The target is the Regulator of Vps4 activity in the MVB pathway protein from Lamiales.

Target sequence: MLASLAISRIAIIKNLHTVKCSQAESDVIQLLKLGHQNQAIVRVEQVIKEQNILDAYVLIENYCYLLVERAEMVKNSRECPAELKETVSTLIFAASRCADFPELQEIRVLFTSKFGKEFAKSSVELENNCTVYPKMIQRFSTQQPSLESRQNLLKQIAKHNGITLQLDHDEVFDISNTVKQKDEQLHMHTSNE

Starting minibinder: MTREEIKEEFREAMEALRDRYAPGASDEDVEEFVDKMADAVESGSPFARLRVIIYMLLFILLN

A model of the two together, with the target as the first chain:
Amino acid sequence: MLASLAISRIAIIKNLHTVKCSQAESDVIQLLKLGHQNQAIVRVEQVIKEQNILDAYVLIENYCYLLVERAEMVKNSRECPAELKETVSTLIFAASRCADFPELQEIRVLFTSKFGKEFAKSSVELENNCTVYPKMIQRFSTQQPSLESRQNLLKQIAKHNGITLQLDHDEVFDISNTVKQKDEQLHMHTSNE
Amino acid sequence: MTREEIKEEFREAMEALRDRYAPGASDEDVEEFVDKMADAVESGSPFARLRVIIYMLLFILLN
């Protein structure tokens, strides 16, 4: 149909989402190489938050692809089609959280005009009966990531970079106290493991 | 790739989109969006691909 030809032209665009090492991840790697594991566990929270935003952009991209494939349905409908309610409401929600994304704001303005201010308001404010995809809400959440999530990511980063973490005597499960008071490097890195 | 080579690739795609979804759009309308797509590619932004897709969608919806 439409999408194959138009989408294949995008192949001349570099796949930039996968080639950029995030600055926050680089900071974590540097802290780990210096043996600053307590500082690394604090900094890895930023990596998780950045990854959530990148995952949100992947979702936005997939929803936009769907809308291109369903363009006739969108153009010909006065009310938002039931099949596309999740897609449209989720894009409106994401736009309301991405102030620095003017193209997405234009999409939000068009959908608000086309499908009505009440539908758009329910999507932005997450009213009862909204159809916003819950995982998109999670990706834009401001809640602190759990210690388990931070430790798991730190372990992955260390393993990928050939860094040995020293966990045999850490108070790993008392995170609120450990994270709040980080004065000095407390670990001696065991080399050559 | 030169900018004009980039634009020629996108022009073919946008003309196909016009024929299917926006037959009233002019050649100038198509060229405007092709320029925006070329700008996005030339920026080197990690979001260039997403911006191109959004421009295609905007073209369809505005016309």
């Amino acid at each position: 149909m439409l999408a194959s030809l138009a989408i294949s032209r995008i192949a001349i665009i570099k796949n930039l989402h996968t080639v950029k090492c995030s600055q926050a991840e680089s900071d974590v790697i540097q802290l780990l190489k210096l043996g600053h594991q307590n500082q690394a566990i604090v900094r890895v929270e930023q990596v998780i938050k950045e990854q959530n935003i990148l995952d949100a952009y992947v979702l936005i991209e997939n929803y936009c692809y769907l809308l291109v494939e369903r363009a006739e349905m969108v153009k010909n409908s006065r009310e938002c089609p039931a099949e596309l309610k999740e897609t449209v409401s989720t894009l409106i929600f994401a736009a309301s959280r991405c102030a620095d994304f003017p193209e997405l704001q234009e999409i939000r303005v068009l959908f608000t005009s086309k499908f009505g201010k009440e539908f758009a308001k329910s999507s932005v404010e997450l009213e009862n009966n909204c159809t916003v995809y819950p995982k998109m809400i999670q990706r834009f959440s401001t809640q602190q990531p759990s210690l388990e999530s931070r430790q798991n990511l730190l372990k992955q980063i260390a393993k990928h970079n050939g860094i040995t973490l020293q966990l045999d005597h850490d108070e790993v499960f008392d995170i609120s106290n450990t994270v709040k008071q980080k004065d000095e490097q407390l670990h001696m890195h065991t080399s050559n493991e | 790739m030169t900018r004009e080579e980039i634009k020629e690739e996108f022009r073919e795609a946008m003309e196909a989109l016009r024929d299917r979804y926006a037959p009233g759009a002019s050649d100038e309308d198509v060229e405007e969006f092709v320029d925006k797509m070329a700008d996005a590619v030339e920026s080197g932004s990690p979001f260039a691909r997403l911006r191109v897709i959004i421009y295609m969608l905007l073209f369809i919806l505005l016309n």

Nothing here was measured: every structure and every effect on binding comes from a prediction model.

The first variant is I6→L, in the binder's first helix, where the isoleucine has no consistent contact with the target. The replacement is predicted to improve binding and becomes the baseline. Leucine only grazes target I12, while binder E9 loses its contact with that residue, so the contacts don't explain the gain.

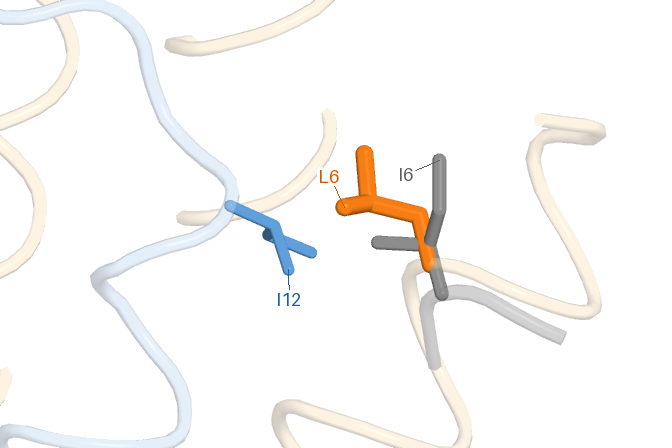
I6→L beside target I12, with the old side chain in gray, the new one in orange and target residues in blue. Here and below, any dashes link polar atoms that lie close in one sampled model; only those that persist from model to model count as bonds in the text.

I54→K replaces a residue in the binder's third helix that sits against target F101, E103 and I107. The calculation strongly disfavors it, and I54 stays. Lysine keeps I107 and forms a salt bridge with target E106, but leaves F101 and E103, and the binder shifts position. An ion pair probably cannot repay the loss of nonpolar packing here.

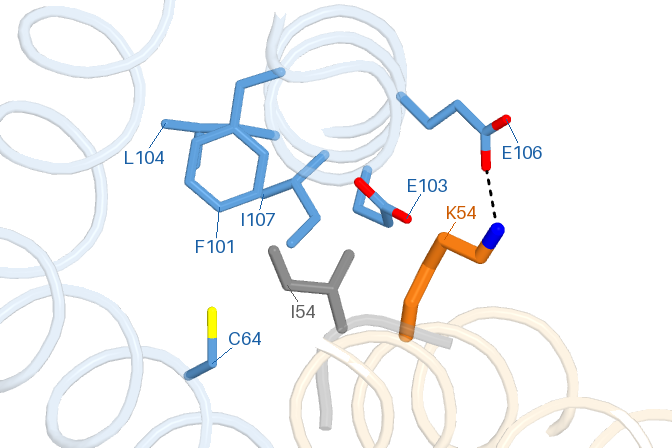
I54→K with target F101, E103, E106 and I107.

One turn along, binder L58 rests on target E106 and I107. L58→F is predicted to be tolerated, leaving the baseline unchanged. The ring adds target L110, but binder I54 loses target F101 and binder L57 loses target C64. The gains and losses may simply cancel.

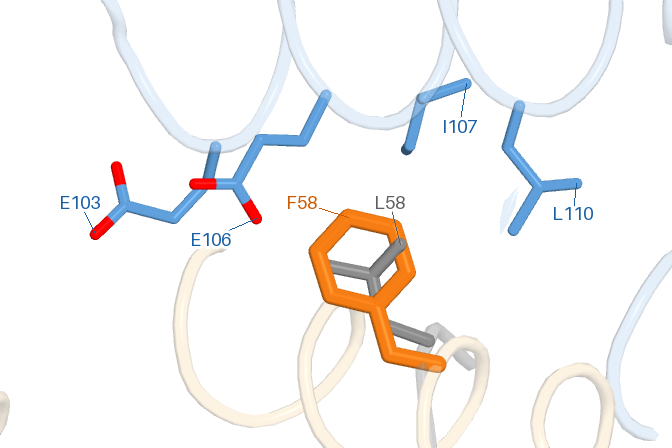
L58→F with target E106, I107 and L110.

Next come E9→D and L61→R together. Binder E9 forms a salt bridge with target R9, and binder L61 lies against target L110 and F111. The pair is predicted to be very damaging and is dropped. Aspartate touches R9 without the salt bridge, while arginine leaves the hydrophobic patch and just brushes target K75. Either loss could contribute.

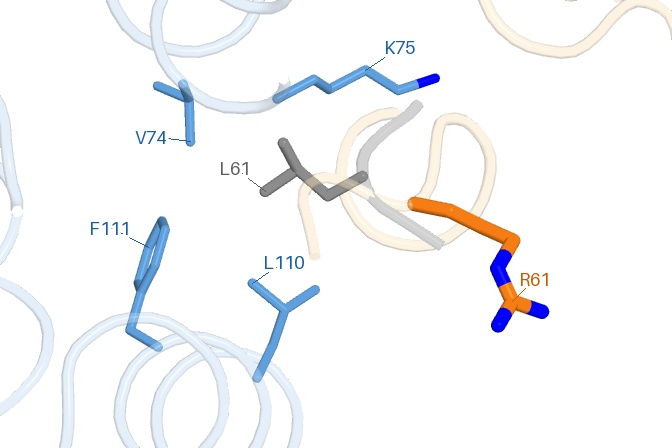
L61→R with target K75, L110 and F111.

E12→Q and A16→E both alter the first helix, where binder E12 pairs with the charge of target R9 and binder A16 touches target L2. The calculation favors this variant, and both replacements enter the baseline. Glutamine hydrogen bonds to R9 and lies against it. The new glutamate reaches target L5 and hydrogen bonds to the backbone of target A6. A closer fit along this target helix may explain the gain, though the variant cannot apportion it.

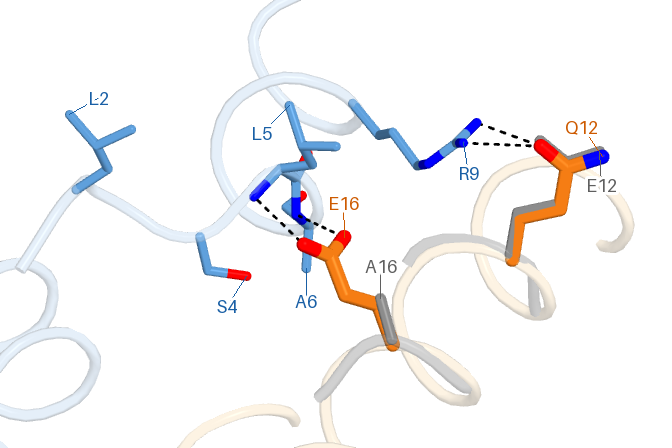
A16→E and E12→Q with target L2, L5, A6 and R9.

F10→L comes with M56→L. Binder F10 contacts target I10 and I13, and binder M56 contacts target A6 and I10. Predicted binding is essentially unchanged, so neither is kept. L10 only skims the isoleucines, and L56 holds I10 but not A6. Somewhat smaller hydrophobic side chains appear adequate here.

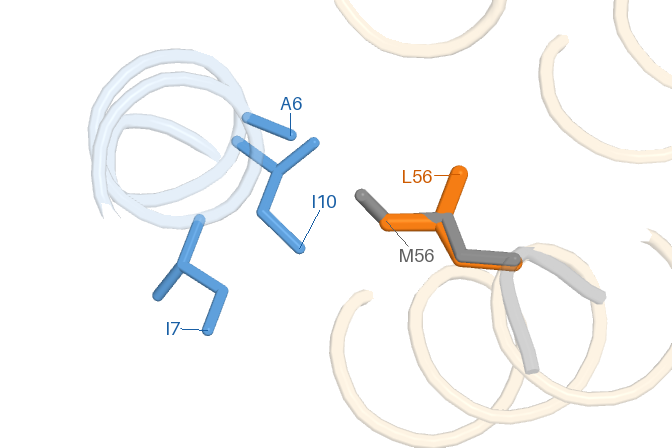
M56→L with target A6 and I10.

The next variant combines Y21→H with I54→M. Binder Y21 lies on target A71 and E72, hydrogen bonds to the backbone of target V68, and uses its own backbone to bond to target K75. Binder I54 still sits against target F101, E103 and I107. The combination is predicted to be advantageous and becomes the baseline. Histidine retains the tyrosine's contacts except the V68 bond, while methionine retains the isoleucine's and adds target L104. A flexible, uncharged chain may fill this pocket better, but histidine could share the credit.

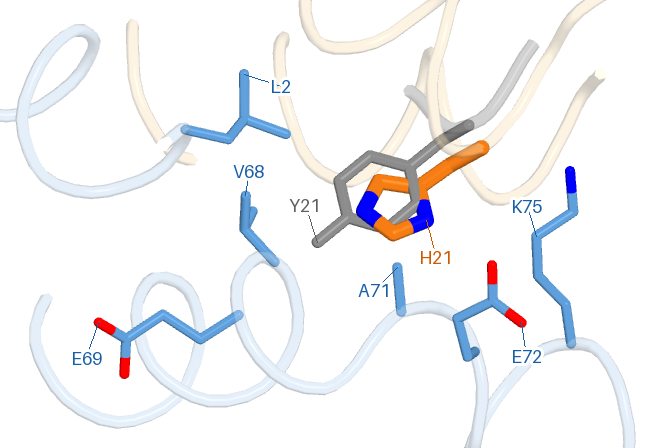
Y21→H with target V68, A71, E72 and K75.

In the variant E16→Q with L17→D, the outgoing glutamate lies on target L5 and the leucine lightly touches target V68. Binding is predicted to be severely impaired, and both are discarded. Glutamine moves to target L2, and aspartate finds no stable partner. A charge in these largely nonpolar surroundings is a plausible cause, although the two effects are not separated.

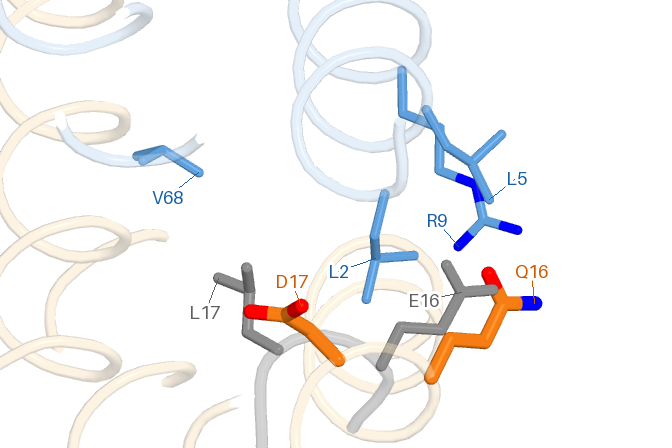
E16→Q and L17→D with target L2, L5 and V68.

Q12→E restores the starting residue in place of a glutamine that lies against target R9 and hydrogen bonds to it. The calculation is indifferent, and Q12 remains. This time glutamate makes no lasting target contact. That suggests the hydrogen bond is dispensable, and that the earlier gain may have owed more to A16→E.

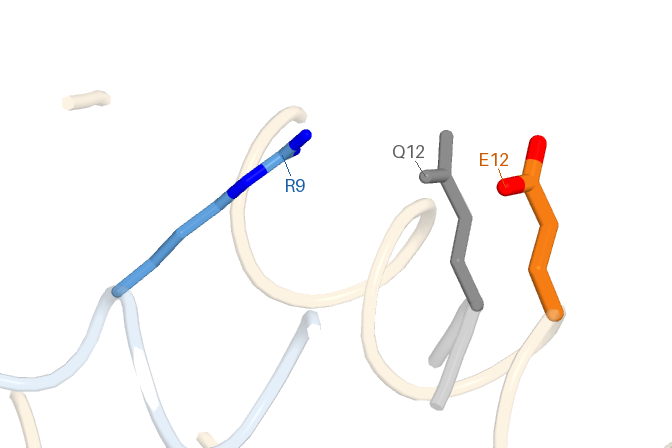
Q12→E with target R9.

R20→V and R49→Y remove a pair of binder arginines. R20 contacts target L2, while R49, in the third helix, touches target I13 and forms a salt bridge with target E61. The variant is heavily disfavored by the calculation, so both arginines stay. Valine only grazes target E72. Tyrosine contacts target I10, I13, K14 and E61 and hydrogen bonds to target Y65, but cannot supply the salt bridge. The lost charge pairing, the shorter reach at binder position 20, or both may outweigh the added packing.

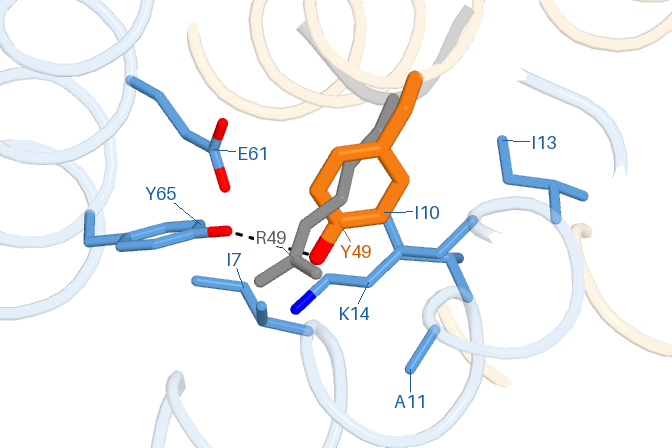
R49→Y with target I10, I13, K14, E61 and Y65.

L58→I returns to a binder leucine that now touches target E103, E106 and I107. It is predicted to be tolerated, without displacing the baseline. Isoleucine meets the same residues. Together with the phenylalanine result, this suggests that the site accepts varied hydrophobic shapes.

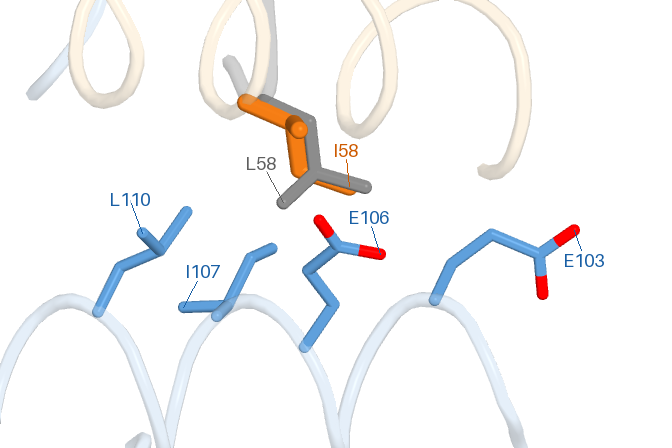
L58→I with target E103, E106 and I107.

E9→P is paired with R51→E. Binder E9 has its salt bridge to target R9, and binder R51 lies on target F101 and forms a salt bridge with target E103. The calculation shows no real preference, and the baseline stands. Proline makes only glancing contact with target A6 and R9. Glutamate keeps F101 but places its negative charge near E103. Neither salt bridge seems essential, perhaps because solvent screens these charges.

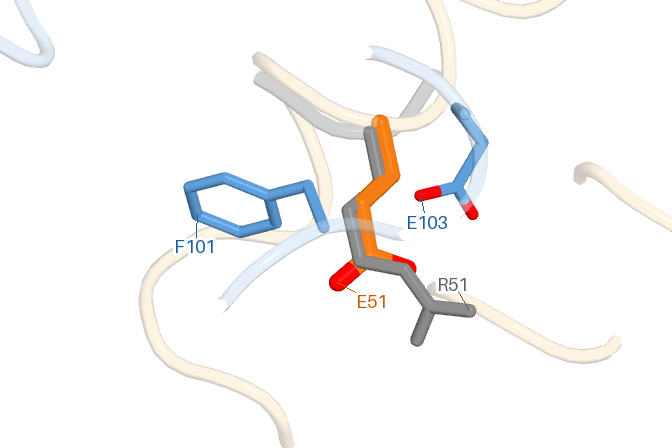
R51→E with target F101 and E103.

E9→Y and E16→M replace the binder glutamates that meet target R9 and L5, respectively. Predicted binding stays about level, and neither is carried forward. Tyrosine lies against target R9 and I12, and methionine keeps L5. Side-chain packing can apparently substitute for charge at these positions.

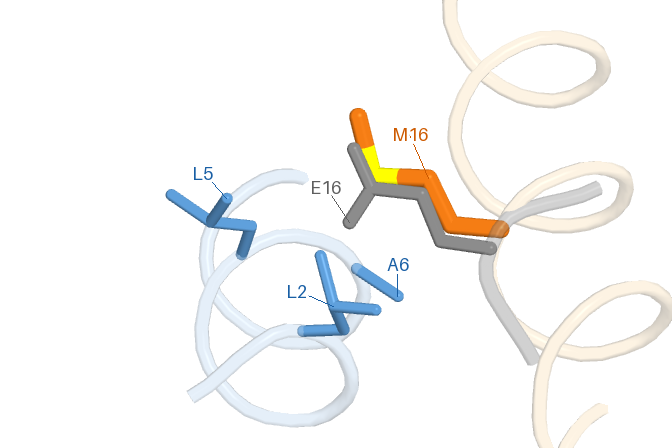
E16→M with target L2, L5 and A6.

L17→Y and L61→N change the binder leucine that brushes target V68 and the one resting on target L110 and F111. This variant is predicted to impair binding and is set aside. Tyrosine contacts target A3 and V68 and hydrogen bonds to the V68 backbone, while asparagine keeps L110 but loses F111. As with arginine earlier, a polar residue at binder position 61 may suit the patch poorly, though neither was tried alone.

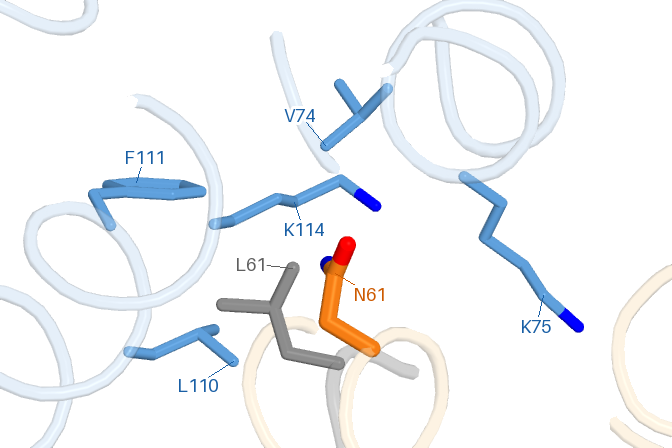
L61→N with target L110 and F111.

V52→P replaces a valine that contacts target I10 from within the binder's third helix. It is predicted to be highly damaging, and valine is retained. Proline has no persistent target contact, and binder F10 and F47 lose target I13 and L54, respectively. Lacking a backbone NH, proline probably distorts the helix that carries most of the interface.

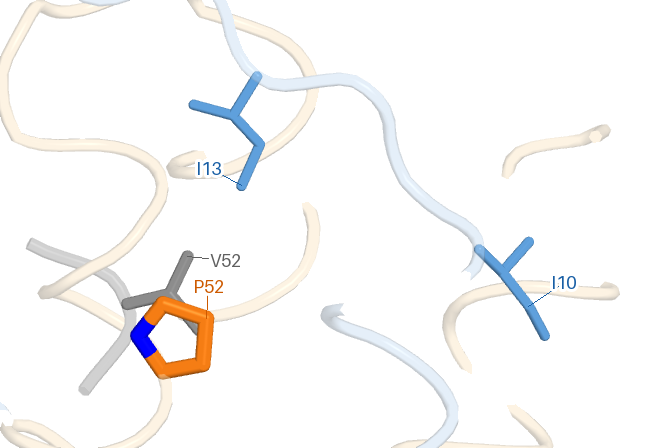
V52→P with target I10 and I13.

The best design carries I6→L, E12→Q, A16→E, Y21→H and I54→M. It is predicted to bind far better than the starting minibinder, with a confidently modelled interface.

Final sequence: MTREELKEEFRQAMEELRDRHAPGASDEDVEEFVDKMADAVESGSPFARLRVIMYMLLFILLN

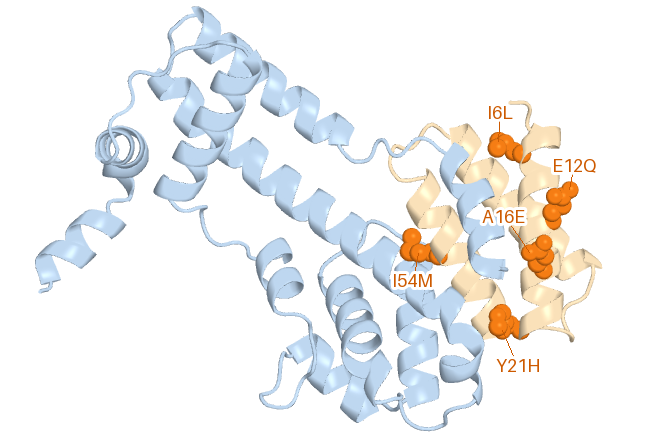
The final complex, with the target in pale blue, the binder in pale orange and side chains that differ from the start as orange spheres.

The predictions favor an unbroken third helix with a hydrophobic face. Binder L50, V52, I53 and L57 cover target I10, Y57, I60, C64 and V68, though of these only V52 was varied. Binder position 54 suits an uncharged side chain such as methionine, against target F101, L104 and I107. Leucine is the best-supported choice at binder position 61, against target L110 and F111, whereas binder position 58 accepts leucine, isoleucine or phenylalanine.

Beyond that hydrophobic face, the calculations support keeping binder R49 opposite target E61 and binder R20 against target L2, although they were only replaced together. They also support a ring at binder position 21 over target A71 and E72, and a side chain at position 16 that reaches target L5. The charges at binder positions 9, 12 and 51 look negotiable.

The clearest things to avoid, according to the predictions, are lysine at binder position 54 and proline at 52. Aspartate at 17 and polar or charged residues at 61 are also suspect, on the weaker evidence of paired replacements.